Scientist: The starting design is a 77-residue minibinder against a Sel1 repeat family protein from Immundisolibacter cernigliae.

The target is MEHLGQGVPQDYVQAVKWYRLAAEQGRAAAQRTLGFMYDKGQGVPQDYVQAVKWYRLAAEQGDAAAQNNLGTMYDYGRGVPQDYVQAHKWYSLAASQALTKSESHEQVVKNRDQAAARMTPAQIAEAKRLAREWTPKSEGLGQ

The binder starts as MSFGFRDFSAEELTLMGRIEAILAAPDPERRRELLEDLFEAEGVPEEEREEVLRRMRRDREWLRRWLRAQLERVRRR

The two are predicted to dock like this:
């Protein structure tokens, strides 16, 4: 680009506009992406509470990347109080959705096991129970 | 480690967002409005616009494929 700012959009703000429209219609991938934009402050000011909100909506629909990302929010106490039981639950769900032997699956399993290293056996059992009892929502609008 | 859109430019993310909004549209009139916005933003030729609007009513998978092709054109620019 020889002429700065002319003819080339360089602004994540426009991307946020379109992802918000889709996220408000319940599209899990859009909800995950909007959550990530809040998480990193891209196109919007960084806001972990908003990131958790959008990640949770996508995670409840079974979006594996959102489940992993929600797990990391609990793992580090970002936008929610730190909670290794919840982190392990969401990482376990993400691992069950990801393709076996993929790079994404390996990273999710690593995240889960790192959380487990900070937990008691009773806490791990509780996280596994919560994951087994979880069922996906049919709509991503928080019904 | 969280997962996101690390390998996409702002231009690519914007087009991907438009595509998600089109696919999420609650009714055909709203979908048409969003498609027409995309046509203007991407400079889609008039003949192609007419074909897309005609096909979108009957063939949802055709529309998805056409939208994916627009993303590939941006990636190759």
């Amino acid at each position: 680009m020889e002429h700065l700012g002319q003819g080339v959009p360089q602004d994540y703000v426009q991307a946020v506009k379109w992802y918000r429209l889709a996220a408000e219609q319940g599209r899990a991938a859009a909800q995950r992406t909007l959550g990530f934009m809040y998480d990193k402050g891209q196109g919007v000011p960084q806001d972990y509470v908003q990131a958790v909100k959008w990640y949770r909506l996508a995670a409840e629909q079974g979006d594996a990347a959102a489940q992993n990302n929600l797990g990391t929010m609990y793992d580090y106490g970002r936008g929610v109080p730190q909670d290794y039981v919840q982190a392990h639950k969401w990482y376990s769900l993400a691992a069950s959705q990801a393709l076996t032997k993929s790079e994404s699956h390996e990273q999710v399993v690593k995240n889960r096991d790192q959380a487990a290293a900070r937990m008691t056996p009773a806490q791990i059992a509780e996280a596994k129970r919560l994951a087994r009892e979880w069922t996906p929502k049919s709509e991503g609008l928080g019904q | 480690m969280s997962f996101g859109f690390r390998d996409f430019s702002a231009e690519e993310l914007t087009l991907m967002g438009r595509i998600e909004a089109i696919l999420a549209a609650p009714d055909p009139e709203r979908r048409r409005e969003l498609l027409e916005d995309l046509f203007e933003a991407e400079g889609v030729p008039e003949e192609e616009r007419e074909e897309v609007l005609r096909r979108m009513r009957r063939d949802r998978e055709w529309l998805r494929r056409w939208l994916r092709a627009q993303l590939e054109r941006v990636r190759r620019r």

How does it sit?

Colleague: All the structures and outcomes here come from prediction, not measurement. The binder's opening loop lays F3 against target A65, N68, S104, Q107 and V108, and F5 against target T33, F36, M37 and Q42. Its first helix runs along the target from Q10 to R27, with binder R18 on target W18 and binder E20 forming a salt bridge to target R27.

Scientist: Taking that as the parent, what does G4D do in the opening loop?

Colleague: It is predicted to destabilize the complex severely. G4 only grazes target F36, and the variant has no reliable pose. A carboxylate may be poorly suited to that aromatic neighbor.

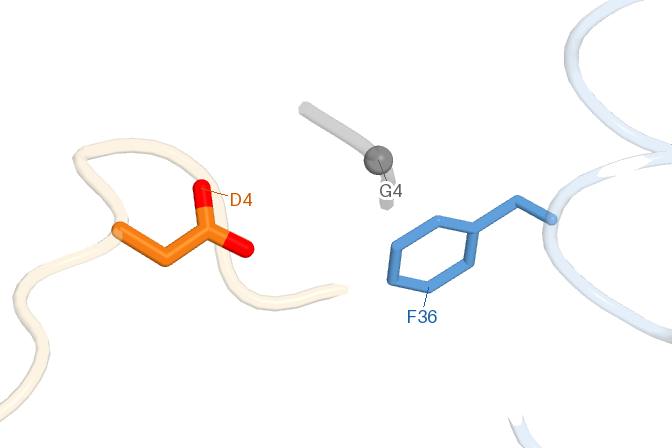
G4D overlaid on the parent's pose near target F36, with the old side chain gray, the new one orange and target residues blue. Throughout, dashed lines are the polar contacts of just the one model drawn; the text counts only contacts that most of the models share.

Scientist: And G17A, in the first helix?

Colleague: A large predicted loss, with no dependable pose. G17 lightly touches target W18 and Y19. Glycine lets a helix approach closely, so even an added methyl may crowd this spot.

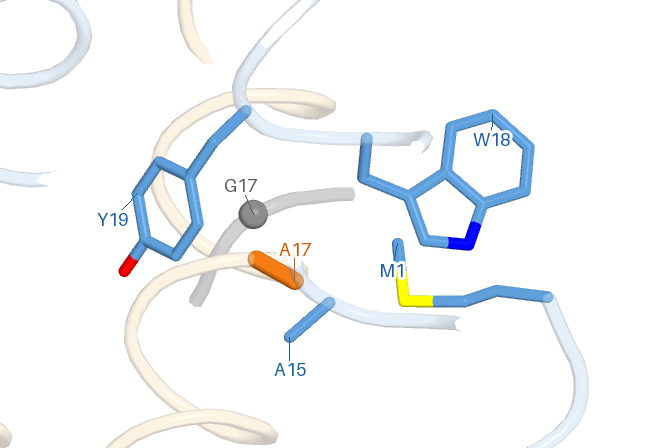
G17A with target A15, W18 and Y19.

Scientist: What about F3V?

Colleague: The predicted effect is neutral. Valine keeps the backbone hydrogen bond to target N69 and most of the packing, though not with target S104. Binder S2 and F5 also shed some contacts. A smaller hydrophobic group apparently suffices.

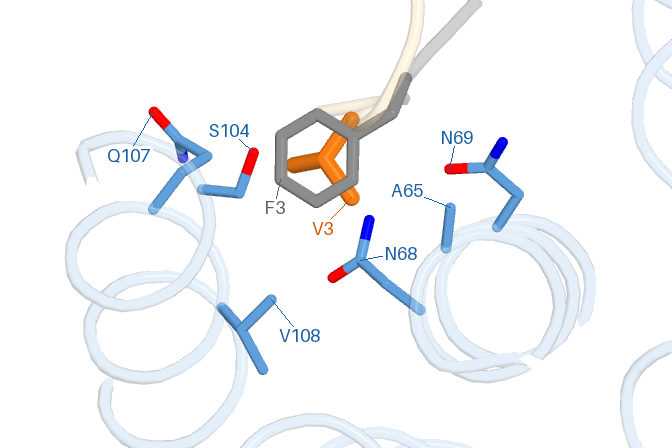
F3V with target A65, N68, N69, S104, Q107 and V108.

Scientist: How does A21N fare?

Colleague: The modelled interface deteriorates sharply. A21, in the first helix, brushes target W18, L21 and A22, while the variant cannot be placed with confidence. A larger, polar amide probably fits that nonpolar patch badly.

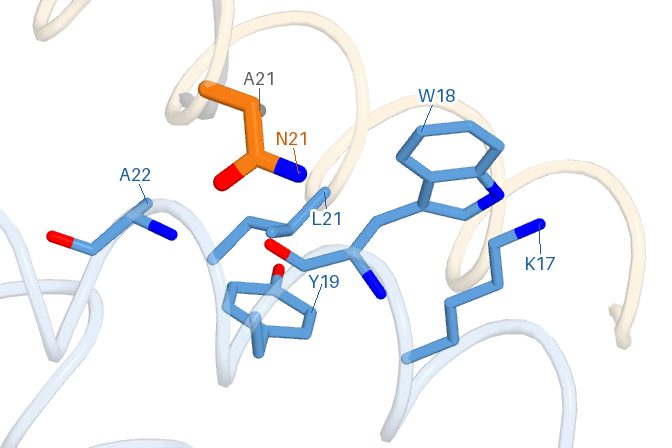
A21N overlaid on the parent's pose near target W18, L21 and A22.

Scientist: Back at position 3, what about F3L?

Colleague: The modelled interface is about as good as before. Leucine retains the backbone bond to target N69 and still reaches S104, but loses V108. Binder S2 leaves target N69, and binder F5 leaves target M37. Again the aromatic ring seems dispensable.

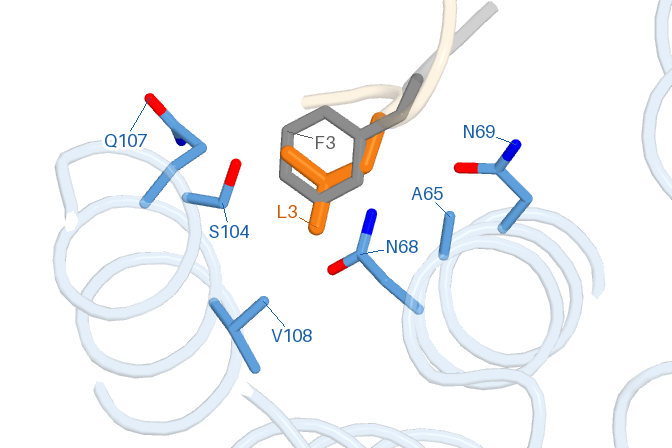
F3L with target A65, N68, N69, S104, Q107 and V108.

Scientist: And G17M?

Colleague: The predicted effect is strongly negative. Glycine's light contact with target W18 and Y19 gives way to an uncertain pose. With alanine faring similarly, I infer there is little room for any side chain.

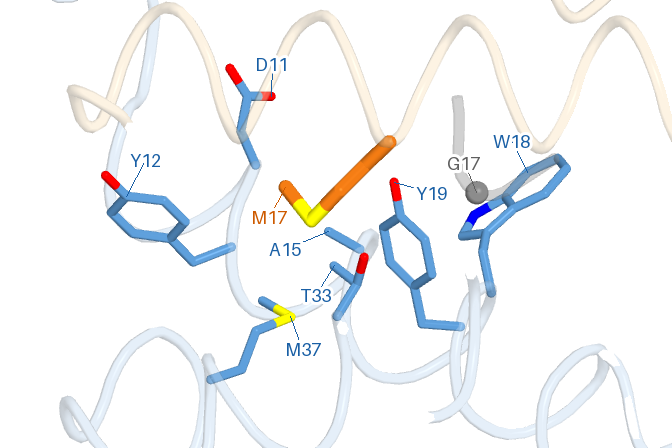
G17M with target A15, W18, Y19, T33 and M37.

Scientist: What does A41Y do in the second helix?

Colleague: It is predicted to stabilize the complex, so this variant becomes the parent. Neither residue makes a lasting target contact. Elsewhere, binder S2 moves from target N69 to F36, and binder M1 loses its backbone hydrogen bond to target N111. Those shifts don't readily explain the gain.

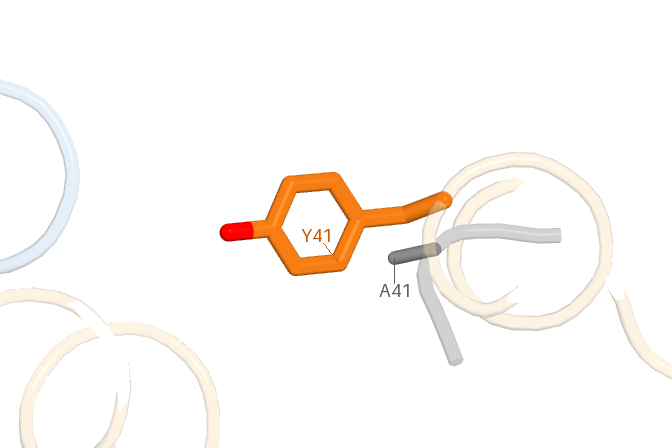
A41Y, with no target residue close enough to be drawn.

Scientist: And D37A, in that same helix?

Colleague: The modelled interface deteriorates greatly. D37 just reaches target W18, alanine has no steady contact, and binder S2 loses its packing on target F36. That seems too little to explain the size of the loss, though aspartate might help position the helix.

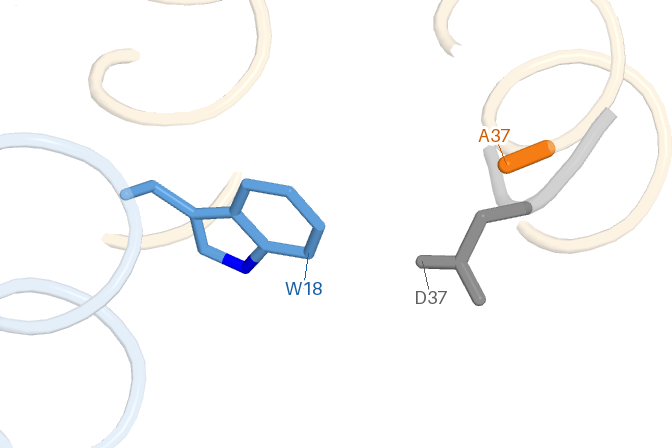
D37A with target W18.

Scientist: What happens with F3D?

Colleague: A large predicted loss, leaving no trustworthy pose. In this parent, F3 rests against target R32, F36 and A65. Since valine and leucine were tolerated earlier, the likely trouble is putting a charge where nonpolar packing is needed.

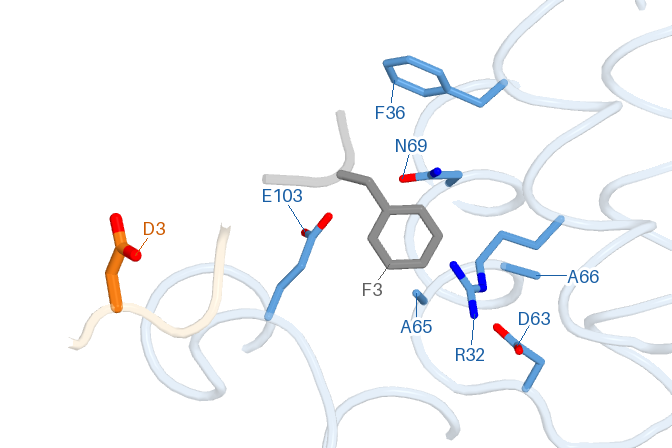
F3D overlaid on the parent's pose near target R32, F36, D63 and A65.

Scientist: How about L34Y, in the second helix?

Colleague: The modelled interface improves greatly, and the new parent carries both A41Y and L34Y. Leucine packs against target W18; tyrosine keeps that contact and extends to target L21. Binder A21 now settles against W18 too. The broad ring plausibly covers this hydrophobic patch more fully.

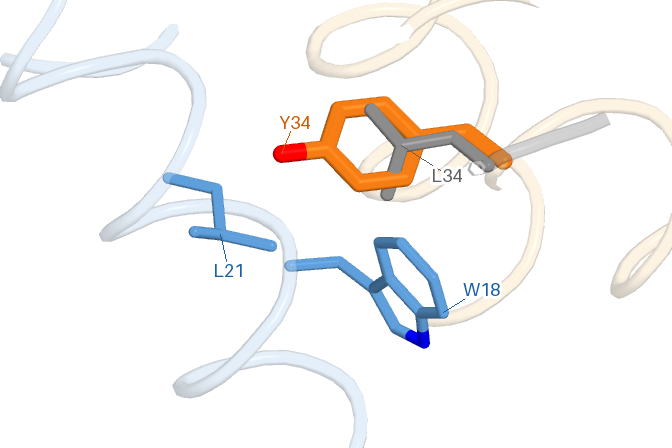
L34Y with target W18 and L21.

Scientist: And T14V, in the first helix?

Colleague: The predicted effect is negative. T14 packs against target Q14 and A15 and hydrogen-bonds to the A15 backbone. Valine keeps the packing and adds target D11, but cannot make that bond. Their shapes are similar, so the missing hydroxyl is the likely cause.

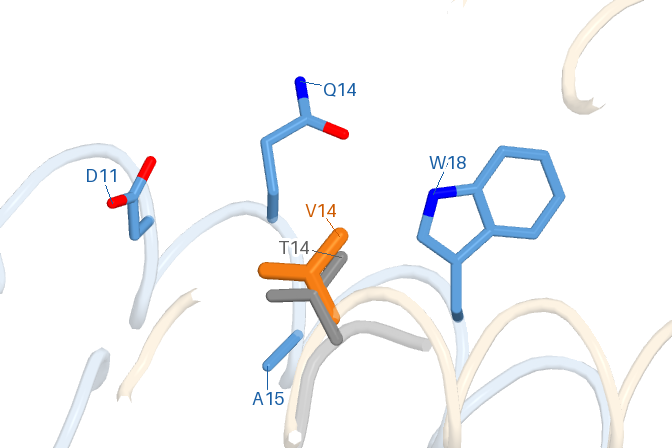
T14V with target D11, Q14, A15 and W18.

Scientist: What does F5L do in the opening loop?

Colleague: There is no clear predicted gain or loss. Leucine stays on target T33 and F36 but gives up M37 and Q42, suggesting that the phenyl ring's extra reach adds little.

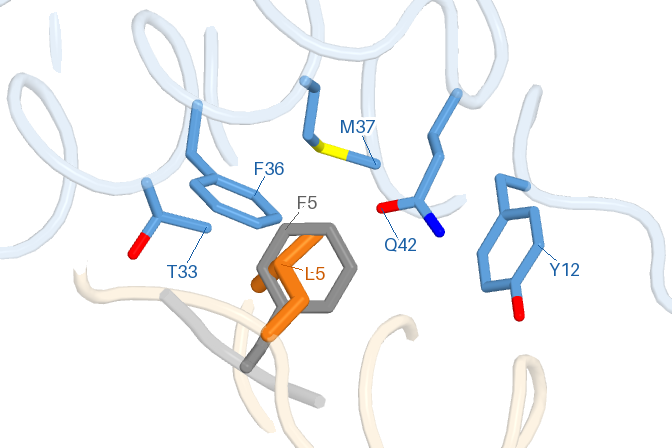
F5L with target T33, F36, M37 and Q42.

Scientist: And G4Y beside it?

Colleague: The predicted effect is roughly neutral. Where glycine skims target F36, tyrosine packs against target R32 and hydrogen-bonds to it. Binder L13 gains target A15 and Y19, while binder F5 loses target M37 and Q42, so the changes may cancel. Bulk can fit here, which suggests that aspartate's earlier problem was not size.

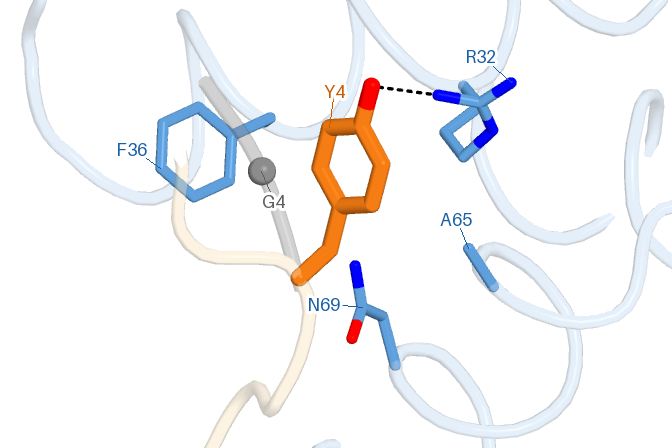
G4Y with target R32, F36, A65 and N69.

Scientist: What about P26S, in the loop after the first helix?

Colleague: It is predicted to destabilize the complex. Proline rests on target Q25, whereas serine makes no lasting contact. The ring may supply both packing and loop rigidity.

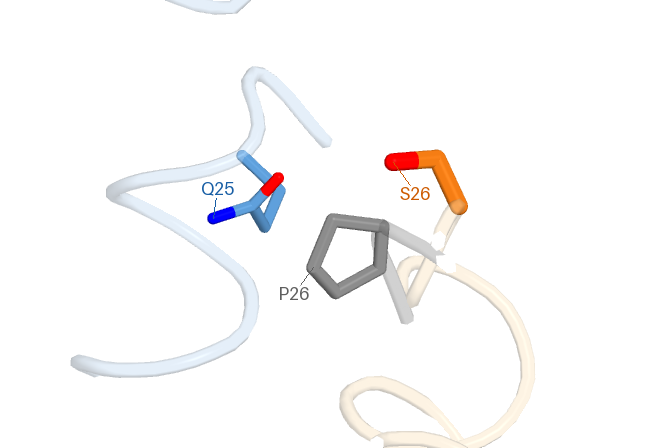
P26S with target Q25.

Scientist: How does A21K fare?

Colleague: A large predicted loss. A21 now nestles against target W18, and with lysine no convincing pose emerges. Together with asparagine, this suggests a small, nonpolar site, though size and polarity cannot be separated.

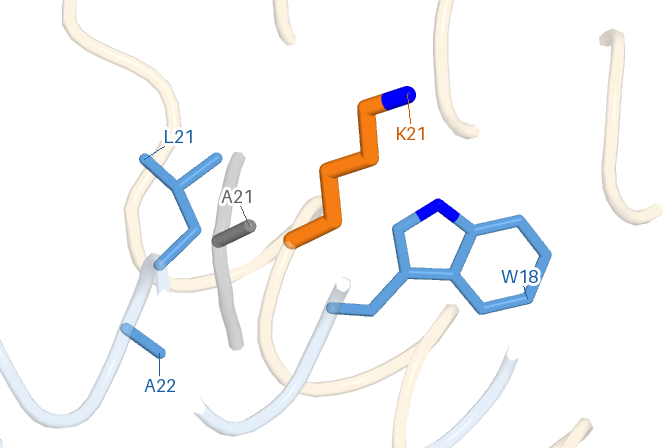
A21K with target W18, L21 and A22.

Scientist: And A24D, near the end of the first helix?

Colleague: The predicted effect is strongly negative, and the pose becomes unreliable. Alanine sits against target A22, Q25 and R27. The arginine might seem a partner for aspartate, but fitting a carboxylate into this close contact probably costs too much space or hydration.

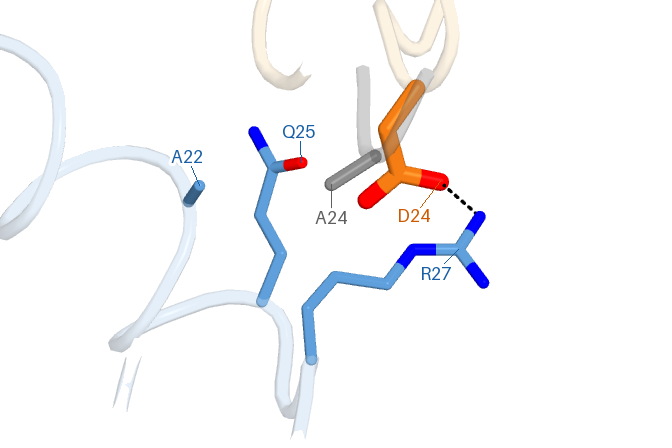
A24D with target A22, Q25 and R27.

Scientist: What about its neighbor, L23H?

Colleague: The modelled interface is essentially unchanged. Leucine and histidine both only skim target R27, so this position probably contributes little.

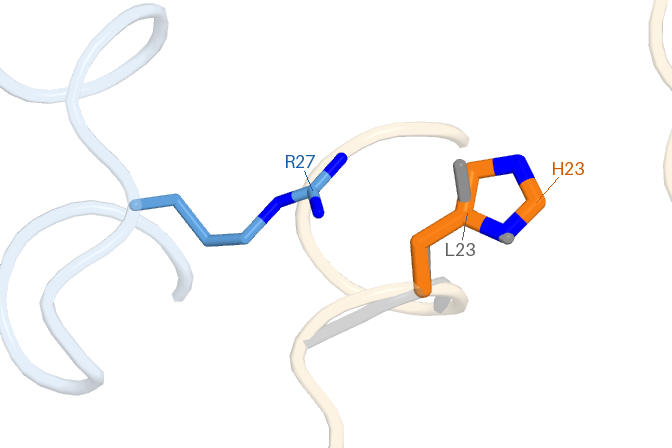
L23H with target R27.

Scientist: Which design comes out best overall?

Colleague: The one carrying A41Y and L34Y, a large predicted gain over the start, with a confidently modelled interface.

Its sequence is MSFGFRDFSAEELTLMGRIEAILAAPDPERRREYLEDLFEYEGVPEEEREEVLRRMRRDREWLRRWLRAQLERVRRR

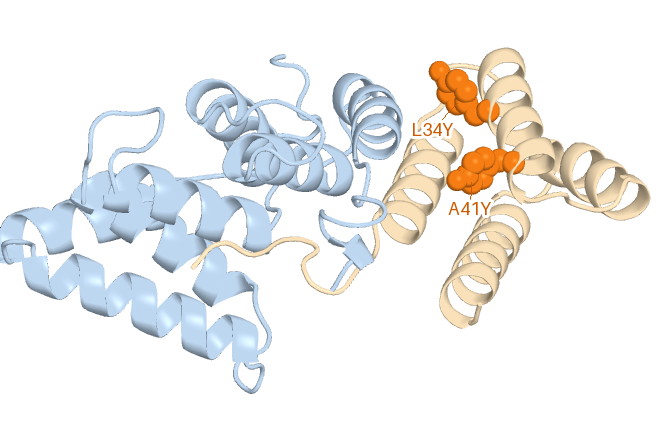
The whole final complex, with the target pale blue, the binder pale orange and the side chains that differ from the start as orange spheres.

Scientist: So what does this target want from a binder?

Colleague: The predictions favor close packing around target W18 and L21, where binder R18, A21, Y34 and D37 gather. They favor tyrosine at binder position 34, glycine at 17 and alanine at 21 and 24. Along that stretch they also favor T14's hydroxyl for the target A15 backbone and P26 against target Q25. D37 and Y41 are preferred over alanine, for less clear reasons. The salt bridge from binder E20 to target R27 persists, though no variant tests it.

The opening loop is more forgiving in the models. Binder positions 3 and 5 suit hydrophobic side chains, and neither appears to need a ring. The predictions argue against aspartate at 3, 4 or 24, added bulk at 17, and larger polar or charged residues at 21.